Student: Which surface of the target does this nanobody cover? The target is a Bacteroidota protein of the polyketide cyclase / dehydrase and lipid transport family.

Target sequence: MKPINNSAPVKAEKSIIINSDIDKVWQILTDIDNWSNWNSDISKSKINGEIRKAQTFDWKTGGTKLHSEIHTYNPKNKFGWTGKVLGVYAIHNWNLTETENGTTVLVAESMEGFLAKLFRKSFQKTLENGMTNWLELMKKECEK

Starting nanobody: EVQLVESGGGLVQAGGSLRLSCVASGITEFPLALAWYRQPPGNERDWVATILGDRTGYADSVKGRFTVSRDNAKNTLYLQMNSLEPEDTATYYCWDFQNKIWGQGTLVTVSS

Structure prediction before any mutation:
């Protein structure tokens, strides 16, 4: 799995426990075309073919259009992509672990580049709030 | 095609002021992230100021003297330059982070 950049000016990790089996959590996480139906921060999302390593997808969050490439697709375990927008390069990683009562979801992201460095504090706050929201919305969707 | 056109450059005495404009055309919405760069004679292009939505950032050499702003209705990026110094002499360029394009530049000459 491509690691996040630990030297990046902006980076975070967060986790949540979802009371749903790993198969369902994996399906919700990786069904990219359906993200906009349950994640209110995502207005558009579309994968550009069969989901796999090196496949790309296009999506819109926070008013920003993103083009991303999958670097890791290990079913029910690891999912990760890279993206570049406005001179910012991001590595976005998901790890799923089965637990006795559900699934632990870990998300990690790093953002680097001129704008991430220049506006480090604002980007850091937005990243942390966005991760929390993504995890909470995923938990709601998975636990329906 | 997206195009950026700078204007407002000219000759000014040290201590004076100028306002530069960068007009964007061929766009559906005004870019969220824009910057001013400058290229002094015989030197590389240097970052001056960036605007991202309502956030602004400045190079140390221009903090307190220059102000970047935008008018979304006019598709225009501005650079207000006050207390100009001879070292501010350069061709000033606008940069669009989204479309990855430069304007053609406007020359600012500050005489002592």
């Amino acid at each position: 799995m491509k690691p996040i950049n630990n030297s990046a000016p902006v980076k975070a990790e967060k986790s949540i426990i979802i009371n749903s089996d790993i198969d369902k959590v994996w399906q919700i996480l990786t069904d990219i075309d359906n993200w906009s139906n349950w994640n209110s921060d995502i207005s558009k999302s579309k994968i550009n073919g069969e989901i796999r390593k090196a496949q790309t997808f296009d999506w819109k969050t926070g008013g920003t259009k993103l083009h991303s490439e999958i670097h890791t697709y290990n079913p029910k375990n690891k999912f990760g992509w890279t993206g570049k927008v406005l001179g910012v390069y991001a590595i976005h990683n998901w790890n799923l672990t089965e637990t006795e009562n559900g699934t632990t979801v870990l998300v990690a992201e790093s953002m680097e580049g001129f704008l991430a460095k220049l506006f480090r504090k604002s980007f850091q706050k937005t990243l942390e709030n966005g991760m929390t929201n993504w995890l909470e919305l995923m938990k709601k969707e998975c636990e329906k | 095609e997206v195009q950026l056109v700078e204007s407002g450059g000219g000759l000014v005495q040290a201590g004076g002021s100028l306002r530069l404009s960068c007009v964007a055309s061929g766009i559906t919405e005004f870019p969220l992230a824009l910057a001013w760069y400058r290229q002094p004679p015989g030197n590389e292009r240097d970052w001056v100021a960036t605007i991202l939505g309502d956030r602004t950032g400045y190079a140390d050499s221009v903090k307190g003297r220059f102000t970047v702003s935008r008018d979304n209705a006019k598709n225009t990026l501005y650079l207000q330059m006050n207390s100009l110094e001879p070292e501010d002499t350069a061709t000033y360029y606008c940069w669009d982070f989204q479309n990855k394009i430069w304007g053609q530049g406007t020359l600012v000459t500050v005489s002592s």

Tutor: It covers a mostly hydrophobic patch: target F114, L115, L118, S122 and F123 in helices, and L86 and F119 in loops. Structures and outcomes alike are computer predictions, with nothing measured in a lab.

On the nanobody, numbered sequentially, framework W47 rests on target F114 and L118, and CDR1's A33 on L86. CDR2 and CDR3 supply the other main contacts. Each variant is built on, and compared with, the best design so far, called the reference.

Student: What happens with L52I, R55Y and F97V in the nanobody?

Tutor: In CDR2, L52 lies against target F119 and F123, while R55 contacts F119 and hydrogen-bonds to S122. CDR3's F97 covers target L86, F114 and L115. The modelled interface deteriorates sharply, and no reliable pose emerges. Three contact residues change together, so none can be singled out.

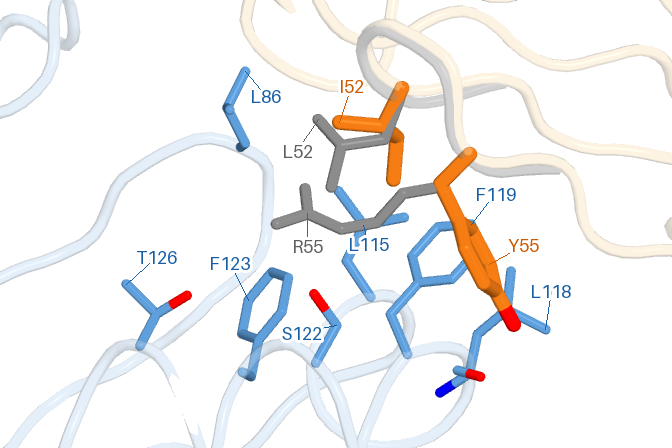
R55Y and L52I are overlaid on the reference pose near target F119, S122 and F123, with old side chains gray, new ones orange and target residues blue. Dashes in these pictures mark polar contacts in a single prediction; the text follows the consensus of the predictions, so the two can differ.

Student: What about T50I, F97I and Q98S?

Tutor: CDR2's T50 sits on target L118 and F119. F97 has the three partners just named, and Q98 shares L86. Here too the modelled interface deteriorates greatly. I50 keeps only F119, while I97 and S98 merely graze L86. Isoleucine probably cannot span the surface that the aromatic ring covered.

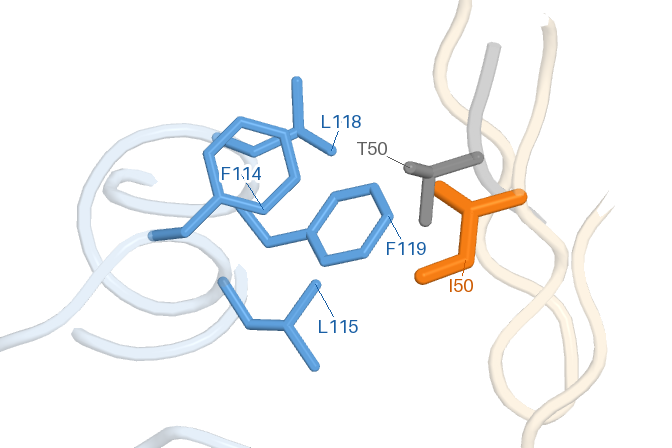
T50I is shown with target F114, L115, L118 and F119.

Student: And L32I, L52I and G57H?

Tutor: CDR1's L32 brushes target T64, L52 meets F119 and F123, and CDR2's G57 skims L118 and F119. The result is a large deterioration, with no dependable placement of the nanobody. Isoleucine branches nearer the backbone than leucine, and histidine needs room that glycine does not, so either might disturb CDR2.

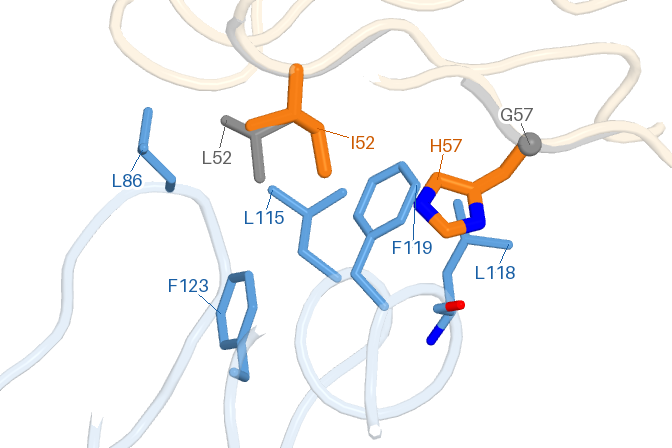
L52I and G57H are superimposed on the reference pose beside target L118, F119 and F123.

Student: How do R55L, F97Y and Q98N fare?

Tutor: R55 contacts target F119 and S122, F97 contacts L86, F114 and L115, and Q98 contacts L86. The modelled interface improves, and this variant becomes the reference. L55 keeps both partners without the hydrogen bond, Y97 rests on L115, and N98 only grazes L86. These thinner contacts do not explain the gain. Leucine may suit the nonpolar F119 ring better than charged arginine does, but its effect is not isolated.

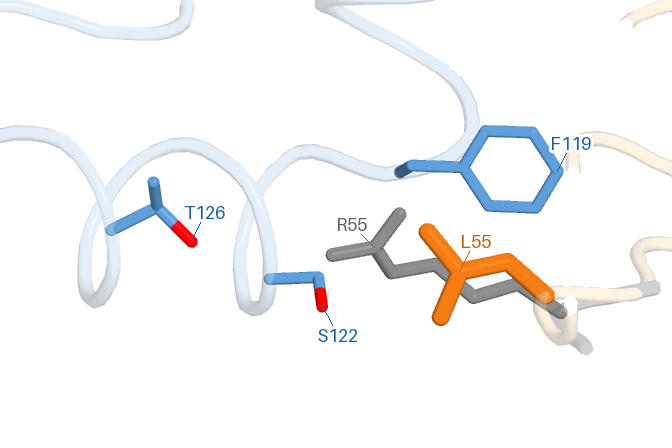
R55L appears with target F119, S122 and T126.

Student: What do T50R, L55Q and G57V do?

Tutor: All three positions border target F119. T50 also meets L118, L55 meets S122, and G57 lies lightly against L118. The modelled interface deteriorates severely, leaving no trustworthy pose. Burying arginine's charge against a hydrophobic patch is a plausible cost, though glutamine or valine could contribute.

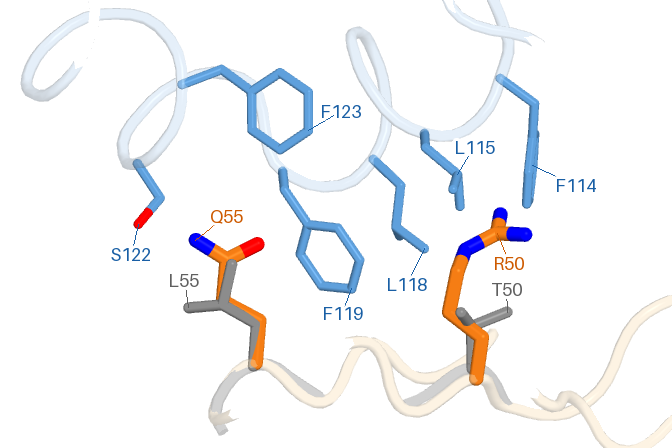
T50R and L55Q are laid over the reference pose near target L118, F119 and S122.

Student: Suppose the mutations are L52V, G57W and N98M.

Tutor: L52 leans on target F119 and F123, whereas G57 only skims L118 and F119, and N98 skims L86. A steep deterioration follows, and the prediction settles on no convincing pose. Valine shortens the reach at 52, and tryptophan may crowd the space at 57.

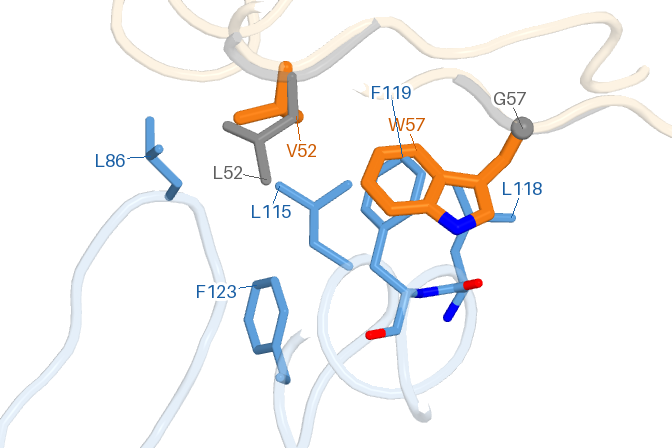
L52V and G57W are overlaid on the reference pose with target L118, F119 and F123.

Student: How about L52M, Y97R and N98T?

Tutor: L52 contacts target F119 and F123, Y97 rests on L115, and N98 is at the edge of L86. The modelled interface deteriorates greatly, again without a reliable pose. Methionine stays hydrophobic but is more flexible, and arginine would bring a charge toward nonpolar L115. Either might be costly.

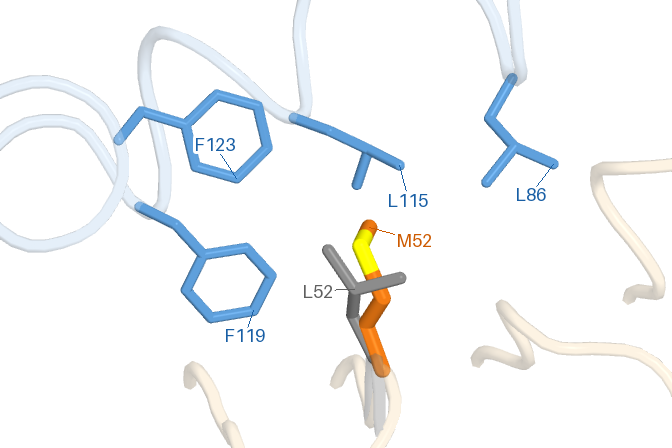
L52M is placed on the reference pose among target L86, L115, F119 and F123.

Student: What comes of L52V, L55P and Y97W?

Tutor: L52 and L55 share target F119, reaching F123 and S122 respectively, and Y97 meets L115. The modelled interface deteriorates by a wide margin. V52 retains both partners, but P55 loses S122. W97 spreads across target L86, G87, F114 and L115, and nanobody E29 gains a salt bridge to target K60. Added contacts therefore need not mean a better design. Proline may distort CDR2, or valine may fit less snugly.

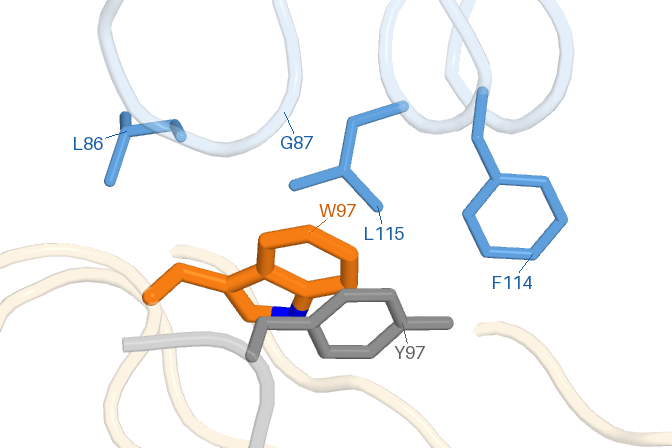
Y97W is drawn with target L86, G87, F114 and L115.

Student: What about L32I, D54E and N99L?

Tutor: These lie in CDR1, CDR2 and CDR3 respectively, and none has a steady target contact in the reference. The modelled interface improves, so all three are carried into a new reference. I32 just brushes target L86, while E54 and L99 still have no steady partner. Nanobody Y97 now meets target F114 as well as L115. The mutations may adjust the loops indirectly, but their own contacts explain little.

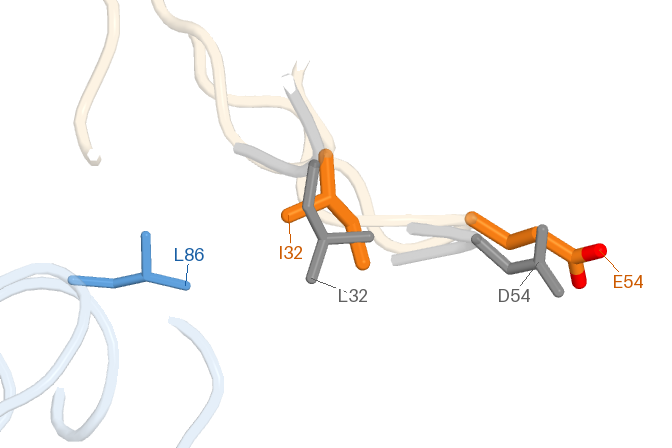
L32I and D54E are shown with target L86.

Student: And L52N, L55Y and G57N?

Tutor: The two leucines flank target F119, with L52 also on F123 and L55 on S122. G57 lightly touches L118 and F119. There is a large deterioration in the modelled interface, and the pose becomes uncertain. Asparagine at 52 would offer a polar amide to two aromatic rings, probably a poor exchange for leucine.

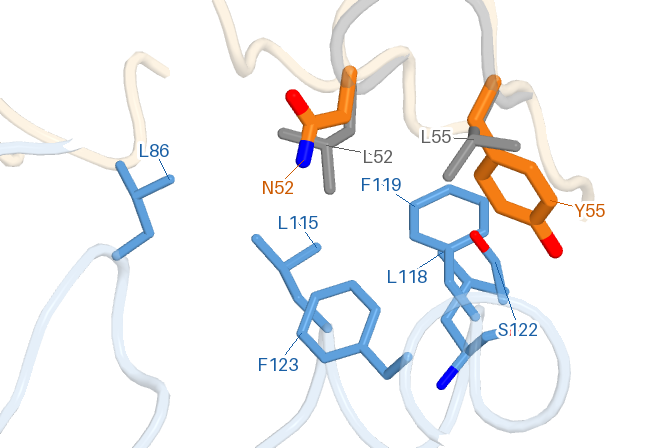
L52N and L55Y are superimposed on the reference pose near target F119, S122 and F123.

Student: What is the effect of L52M, T56S and G57Y?

Tutor: L52 lies on target F119 and F123. Its CDR2 neighbours T56 and G57 graze F119, and G57 also grazes L118. The modelled interface deteriorates heavily, with no credible pose. Position 57 may have little room for a side chain, or need glycine's backbone freedom, although every replacement so far accompanies other CDR2 mutations.

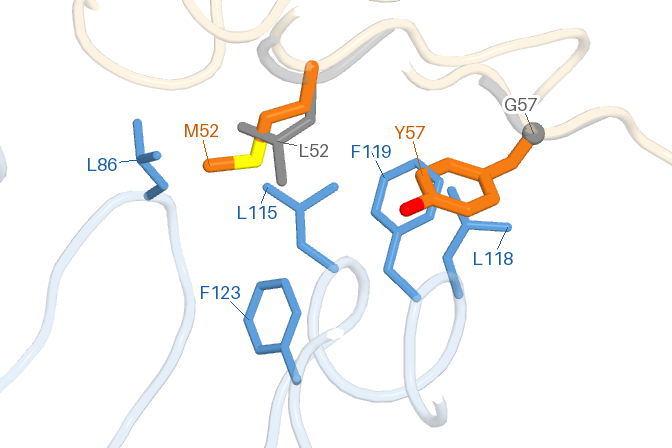
L52M and G57Y are laid over the reference pose beside target L118, F119 and F123.

Student: How do T50S, L55G and Y97W turn out?

Tutor: T50 meets target L118 and F119, L55 meets F119 and S122, and Y97 meets F114 and L115. The modelled interface deteriorates drastically, and no pose is dependable. Serine and glycine both remove nonpolar surface next to F119, a loss that a larger ring at 97 may be unable to offset.

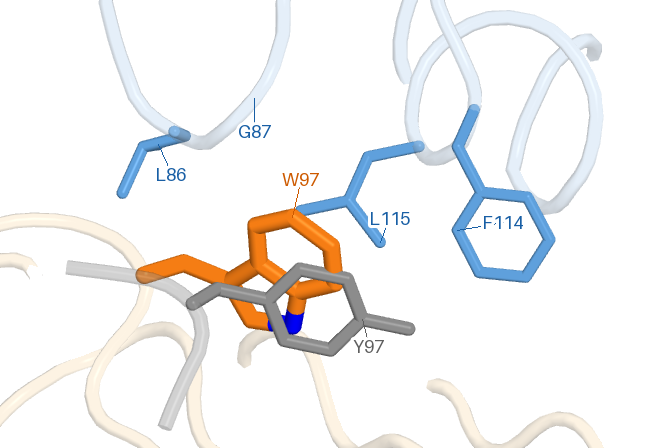
Y97W appears alongside target L86, G87, F114 and L115.

Student: What if the mutations are L52F, L55I and Y97I?

Tutor: L52 and L55 together cover target F119, S122 and F123, and Y97 covers F114 and L115. Once more the deterioration is large and the placement unreliable. All three replacements are hydrophobic, which suggests that shape matters as well as an oily surface.

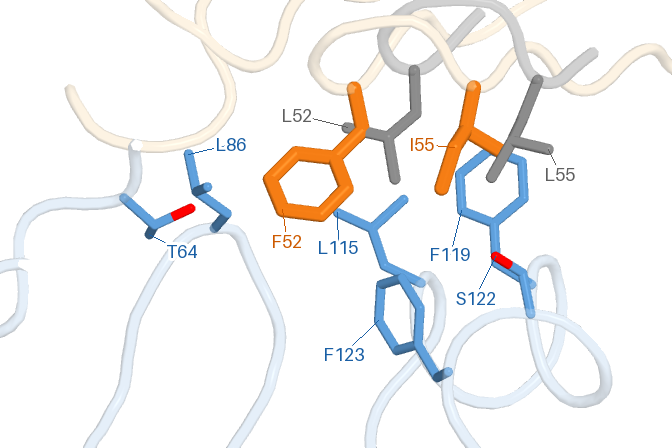
L52F and L55I are drawn with target F119, S122 and F123.

Student: What happens with T50V, L52G and L55F?

Tutor: Each original residue contacts target F119, with T50 adding L118, L52 adding F123 and L55 adding S122. The modelled interface deteriorates sharply, yielding no firm pose. Glycine at 52 would probably leave a gap beside the target's rings, one that phenylalanine at 55 might not fill.

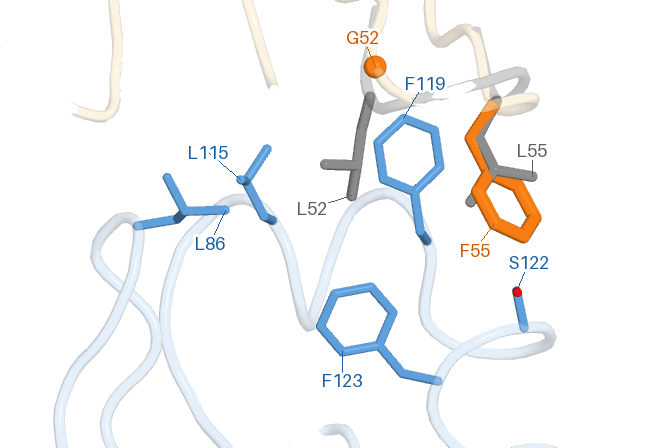
L55F and L52G are overlaid on the reference pose near target F119, S122 and F123.

Student: And A33F, L52I and Y97N?

Tutor: A33 sits against target L86, L52 against F119 and F123, and Y97 against F114 and L115. The modelled interface deteriorates greatly, and the nanobody shifts. F33 now contacts target V85 and L115, N97 contacts V85, and I52 keeps its partners. Nanobody T50 trades target L118 for L115, I32 meets target G63, and E29 forms a salt bridge to target K60. Extra bulk at 33 and the lost ring at 97 may together displace the binder.

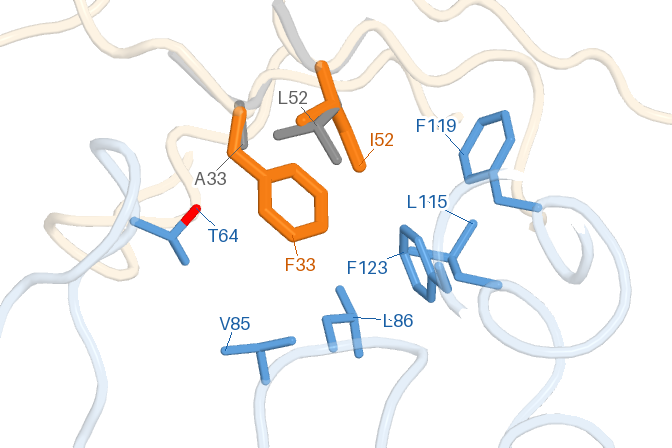
L52I and A33F are shown near target V85, L86, L115, F119 and F123, with the old binder laid onto the new pose.

Student: Which design is best overall?

Tutor: The one carrying R55L, F97Y and Q98N together with L32I, D54E and N99L. Its modelled interface improves greatly on the start and is confidently predicted.

Final nanobody: EVQLVESGGGLVQAGGSLRLSCVASGITEFPIALAWYRQPPGNERDWVATILGELTGYADSVKGRFTVSRDNAKNTLYLQMNSLEPEDTATYYCWDYNLKIWGQGTLVTVSS

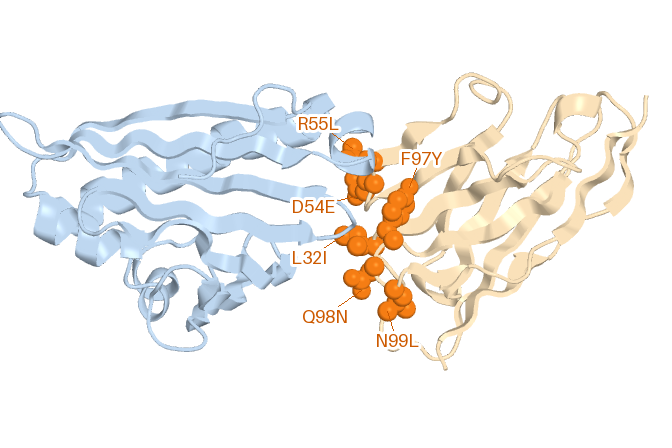
The whole final complex has the target in pale blue and the nanobody in pale orange, with side chains that differ from the start as orange spheres.

Student: So what does this target want from a binder?

Tutor: The predictions favor a closely fitted, largely nonpolar face. Nanobody T50, L52 and L55 surround target F119, extending to L118, F123 and S122 respectively. Tryptophan at 47 covers target F114 and L118, tyrosine at 97 covers F114 and L115, and a small alanine at 33 meets L86.

Because the mutations come in groups, preferences at single positions remain inferences. Still, the predictions favor keeping threonine at 50, leucine at 52 and glycine at 57, since every variant that changes one of them deteriorates, even with similar side chains. They also favor leucine at 55 and a six-membered aromatic ring at 97. They argue against adding charge at the hydrophobic centre, adding bulk at 33 or 57, and stripping away the side chains around target F119.